The target was Peptidase C13 from Rhodanobacteraceae.

Target sequence: MPNLLALALLMAPGAAAAPAEDFHDRIVQGRLAEAAATGAPYQKALWAKIGDPMTDALKGCIAHHRNVDKSPFTLVADVQADGHPVRVDVQPATVLATCLAGQFAGWTLPAPPKDPKPYPIEIDVSITH

Starting minibinder sequence: MSLEEFVEELLKIAEKLEEKGLDELEVETDFGTVTVEANPSGETYVFVVEFKNGKTVFINLFEFEGESIVMNTMHDLLKVLEELEEQ

All structures and changes in binding described here were computed, and none was measured in a laboratory.

The first candidate carried the replacement E43K and was predicted to bind about as well as the starting design. In a binder loop, Glu43 had formed a salt bridge with target Lys59, whereas Lys43 found no steady partner. The bridge therefore appeared dispensable. The starting design remained the template, the best design so far, on which the next candidate was built.

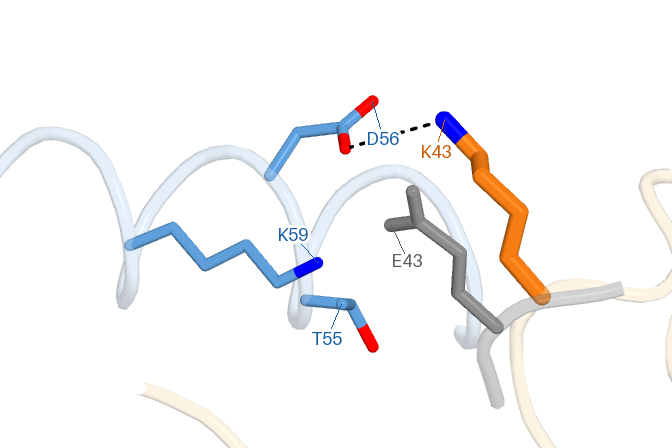
Replacement E43K near target Thr55, Asp56 and Lys59, with the old side chain gray, the new one orange and the target's residues blue. The close-ups each come from a single predicted structure, whose polar contacts are dashed; some don't hold up in repeat predictions, and the text doesn't count them.

What E4T and P40Y did together was reduce predicted binding sharply. Binder Glu4, in the first helix, had rested against target His129, and binder Pro40, in a loop, had grazed target Asp52. The candidate could not be placed reliably on the target, so its new contacts were unknown. Proline restricts the backbone, and its removal may have unsettled the loop, but the two effects could not be separated.

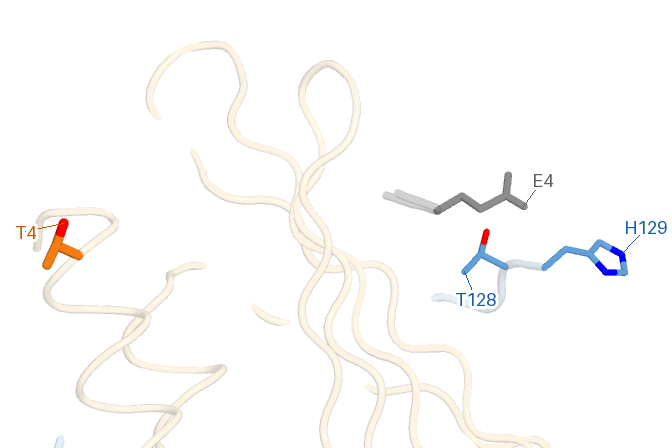
Replacement E4T near target Thr128 and His129, with the candidate laid onto the earlier design's pose.

The binder was next altered by E4R and V7I, and its modelled grip tightened. Both sites lay in the first helix. Where Glu4 had leaned on target His129, Arg4 formed a hydrogen bond to that residue's backbone, a role suited to a long side chain rich in donors. Binder Ile7 only brushed target Thr128, against which Val7 had packed. Neither replacement could be credited alone, and both entered the template.

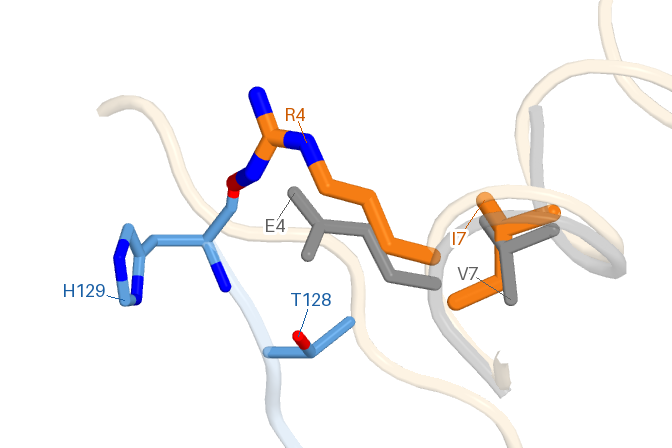
Replacements E4R and V7I beside target Thr128 and His129.

A candidate with L3I and E43H was computed to be probably looser than the template. Leu3, in the binder's first helix, had packed against target Thr128, which Ile3 scarcely reached. Binder His43 gave up the salt bridge to target Lys59, and binder Asn60 lost a hydrogen bond to the backbone of target Gly51. Since E43K had broken the same bridge without evident cost, poorer helix packing seemed the likelier cause. Neither replacement was kept.

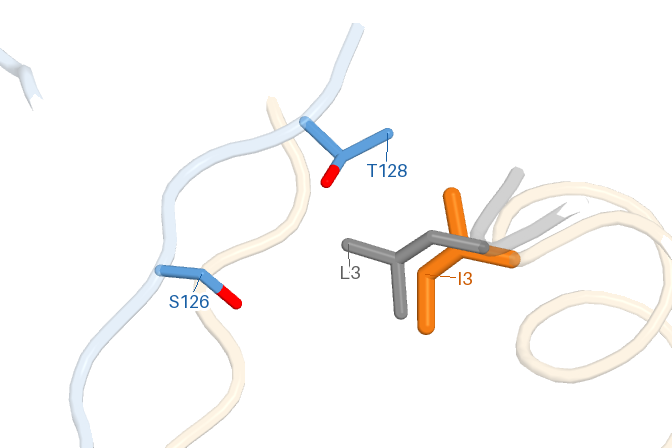
Replacement L3I beside target Ser126 and Thr128.

Once T56I and N60H were in the binder's fourth strand, expected affinity was much lower. Thr56 had made glancing contact with target Glu34, and Ile56 made no lasting contact. His60 preserved the contacts of Asn60 with target Trp47 and Gly51 and added a hydrogen bond to target Thr55, while binder Asn39 gained one to target Asp52. These contacts did not explain the loss, and the template stayed as it was.

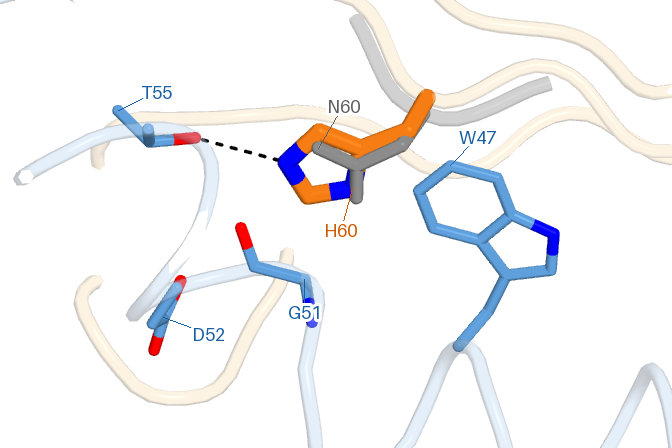
Replacement N60H among target Trp47, Gly51, Asp52 and Thr55.

For T44S, the predicted outcome was a gain of affinity. The binder's loop residue Thr44 had hydrogen-bonded to target Asp52 while lying against target Thr55. Ser44 both touched and hydrogen-bonded to Thr55, and binder Asn39 came to rest on target Gly51. Removing a methyl group while keeping the hydroxyl may have let the loop fit the target helix more closely. This candidate became the template.

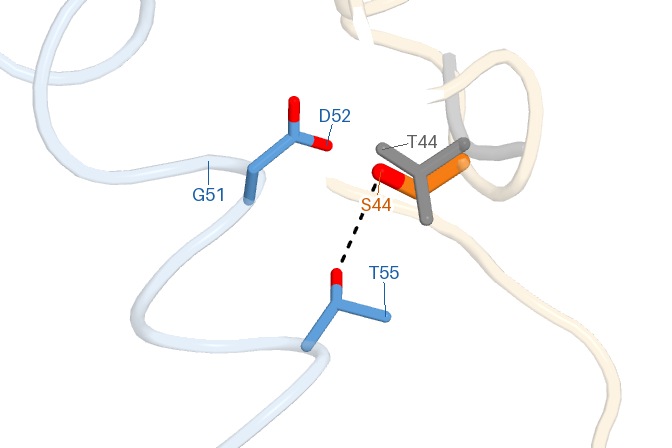
Replacement T44S beside target Gly51, Asp52 and Thr55.

The binder carrying V70H and T73R fell far short of the template in predicted binding. In the fifth strand, His70 retained the backbone pairing of Val70 with target Ser126 and added a hydrogen bond to target Thr128. In the following loop, Arg73 turned the hydrogen bond of Thr73 with target Glu34 into a salt bridge but gave up packing against target Gln43 and Trp47. Binder Asn60 also parted from target Gly51, and binder His75 from target Ile27. The new polar contacts apparently did not repay the lost fit, and the pair was dropped.

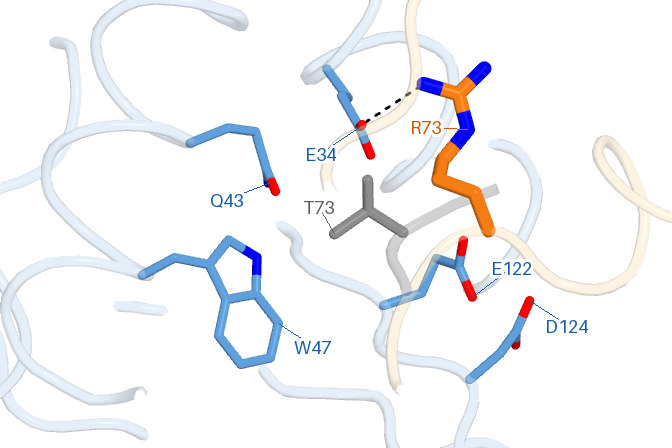
Replacement T73R among target Glu34, Gln43, Trp47, Glu122 and Asp124.

The effect of I7H with M74W was to weaken computed binding greatly. In the binder's helix, His7 hydrogen-bonded to target Thr128, where Ile7 had packed. In the loop after the fifth strand, Met74 had skimmed target Glu122 and Asp124, whereas Trp74 pressed against Asp124 and bonded to it through the backbone. Binder His75 lost its own packing on that aspartate, so the bulky indole may have displaced its neighbour, although His7 could also have been responsible. The template was retained.

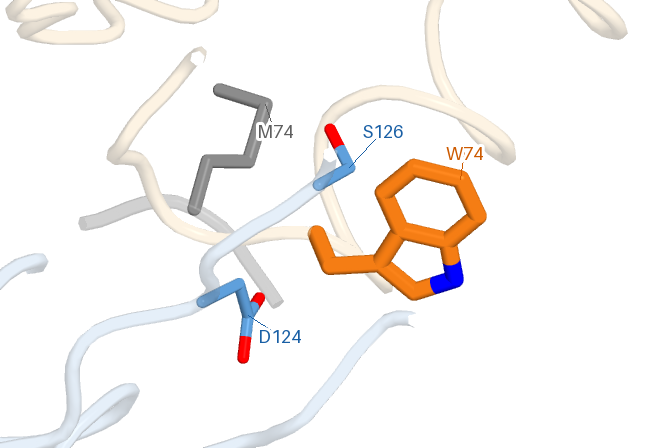
Replacement M74W near target Asp124 and Ser126, with the old binder laid onto the new pose.

The binder was then altered by M71Y, and its predicted hold loosened greatly. From the fifth strand, Met71 had nestled among target Trp47, Met54, Leu58 and Val125. Tyr71 reached the same residues and added hydrogen bonds to target Thr55 and the backbone of target Gly51. However, binder Asn60 lost its contacts with Gly51, and binder Asn39 left target Asp52. This hydrophobic pocket probably suited a flexible methionine better than a rigid ring whose hydroxyl competed with a neighbour. The template kept Met71.

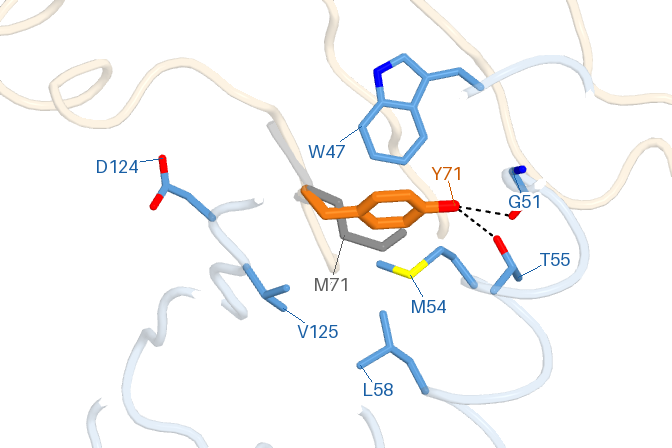
Replacement M71Y among target Trp47, Gly51, Met54, Thr55, Leu58 and Val125.

With E43R and N72K, the modelled complex was probably far looser than that of the template. Binder Arg43 put a positive charge near target Lys59 in place of a salt bridge. In the fifth strand, Lys72 kept the backbone pairing of Asn72 with target Asp124 and added a salt bridge to it, but binder Asp76 lost its bridge to target Arg31. Because lysine had been tolerated at binder position 43, suspicion fell more on N72K, though it was not tested alone. Both were discarded.

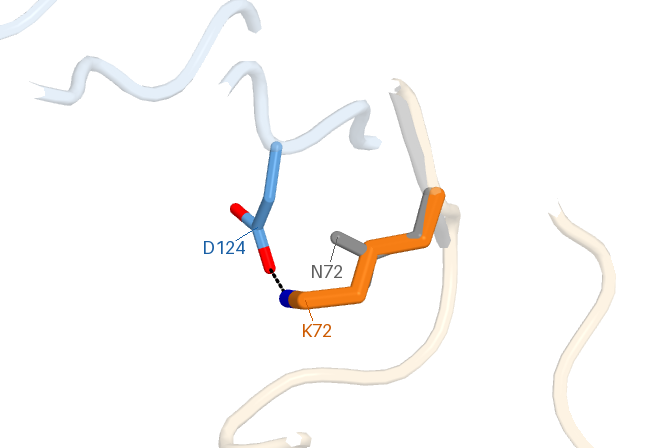
Replacement N72K beside target Asp124.

Once P40I was in the sequence, predicted affinity was far lower. Binder Pro40 had made only slight contact with target Asp52, yet with isoleucine there, no dependable arrangement of the complex emerged. The result echoed the candidate containing P40Y and suggested that proline served to shape the loop, from which binder Ser41 hydrogen-bonded to Asp52. Pro40 stayed in the template.

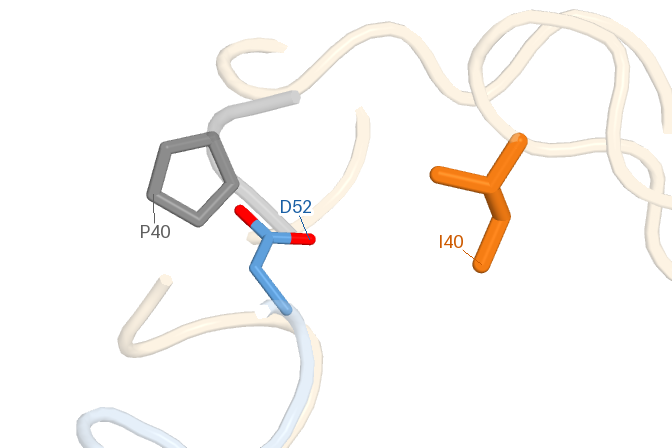
Replacement P40I near target Asp52, with the candidate laid onto the earlier design's pose.

For V46N with N60H, the prediction was a gain of affinity. In the binder's third strand, Asn46 lay against target Trp47 as Val46 had, and its amide added a hydrogen bond to that residue's backbone. His60 reproduced the contacts that Asn60 made in this template with target Trp47, Gly51 and Thr55. Binder Glu37 gained a salt bridge to target Lys44 and binder Ile69 reached target Leu58, although binder Ser44 let go of Thr55. Since N60H had fared poorly alongside T56I, the accompanying replacement seemed to decide the outcome. Both V46N and N60H joined the template.

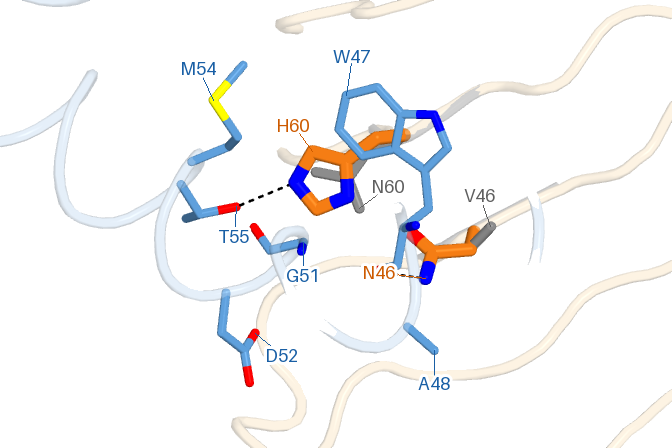
Replacements N60H and V46N beside target Trp47, Ala48, Gly51 and Thr55.

The binder carrying R4E, which restored the starting residue, roughly matched the template in computed binding. By this stage Arg4 had no persistent contact with the target, and Glu4 only brushed target Thr128 and His129. Charge at this helix position seemed to matter little, which hinted that the earlier gain had owed more to V7I. The template kept Arg4.

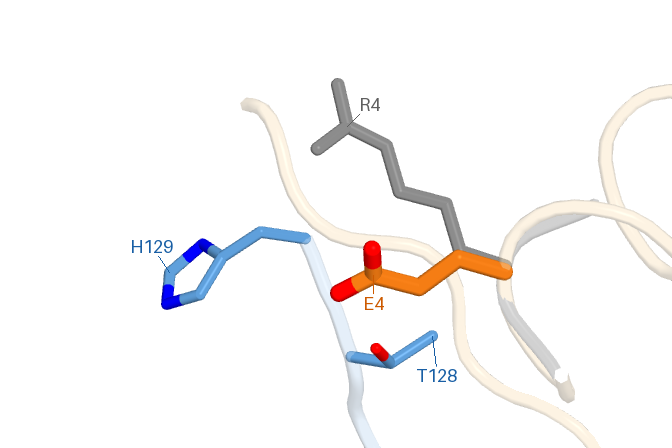
Replacement R4E beside target Thr128 and His129.

What E67T and V70L did was leave predicted binding about where it was. In the binder's fifth strand, Thr67 lacked the salt bridge of Glu67 to target Lys70, but it still touched target Ile127 and also reached target His129. Binder Leu70 paired with target Ser126 as Val70 had, through backbone atoms that both residues share. The exchanges appeared to balance, and neither was carried forward.

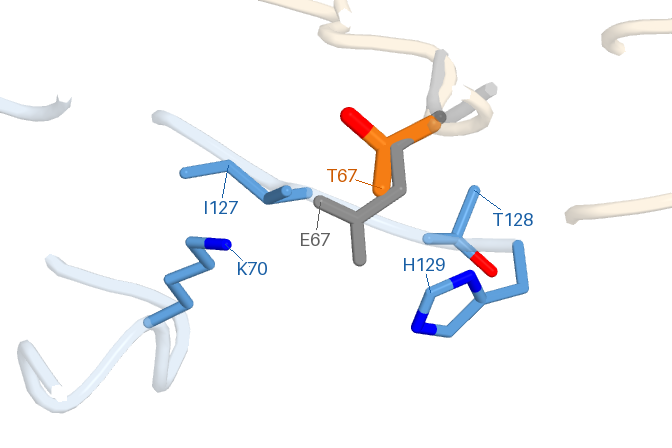
Replacement E67T among target Lys70, Ile127, Thr128 and His129.

When the binder was altered by F58S and M71K, its modelled grip slackened severely. Phe58, in the fourth strand, had covered target Ala40, Gln43 and Lys44, of which the small Ser58 reached only Gln43. Binder Lys71 touched target Trp47 and Ile123 but abandoned the contacts of Met71 with target Met54, Leu58 and Val125. Shrinking an aromatic surface and bringing a charge to a hydrophobic pocket were both plausible causes. The template was unchanged.

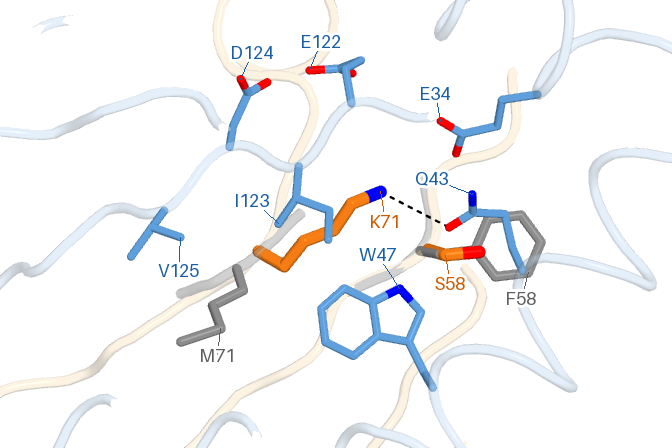
Replacements M71K and F58S near target Gln43, Trp47, Ile123 and Val125.

A candidate with F64D and T73Y was computed to be probably much looser than the template. In the binder's fourth strand, Phe64 had lain across target Lys59 and Ile62, while Asp64 touched only Lys59 and formed no salt bridge. Binder Tyr73 rested on target Glu34 and Gln43 but lacked the hydrogen bond of Thr73 to Glu34. Binder Ile69 also slipped off target Leu58. Either the reduced hydrophobic cover or the bulkier loop residue could have been costly, and neither replacement was adopted.

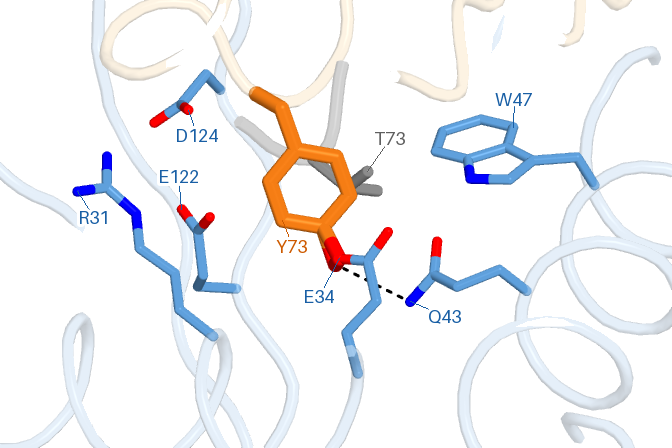
Replacement T73Y among target Arg31, Glu34, Gln43 and Trp47.

The best design overall carried E4R, V7I, T44S, V46N and N60H. It was predicted to bind far better than the starting design, and its interface was modelled with confidence.

Final sequence: MSLREFIEELLKIAEKLEEKGLDELEVETDFGTVTVEANPSGESYNFVVEFKNGKTVFIHLFEFEGESIVMNTMHDLLKVLEELEEQ

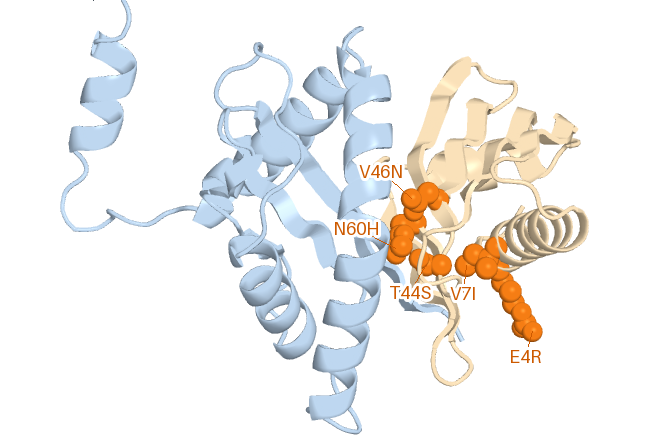
The whole final complex, with the target pale blue, the binder pale orange and the side chains that differ from the start as orange spheres.

The predictions favored a binder whose fifth strand paired, through the backbone at positions 68, 70 and 72, with target Thr128, Ser126 and Asp124. Beside that pairing, they favored a flexible hydrophobic residue, binder Met71, in the pocket formed by target Trp47, Met54, Leu58 and Val125. Large nonpolar side chains, binder Phe58, Phe62 and Phe64, covered the target's helical surface from Ala40 to Ile62, and binder Leu3 rested on target Thr128.

Around this core, the preferred binder residues were proline at 40, a small hydroxyl at 44, and Asn46 together with His60, which offered hydrogen bonds to the backbone of target Trp47 and Gly51. In the best design, binder Thr73, His75 and Asp76 engaged target Glu34, Asp124 and Arg31, respectively. Charge at binder positions 4, 43 and 67 appeared to matter less.

The predictions argued against removing the binder's Pro40 or putting tyrosine at 71. Less certainly, because the evidence came from paired replacements, they also disfavored a charge at 71, small polar residues at 58 or 64, isoleucine at 56, and larger side chains at 72 to 74. An added hydrogen bond or salt bridge generally did not improve predicted binding when neighbouring contacts were lost with it.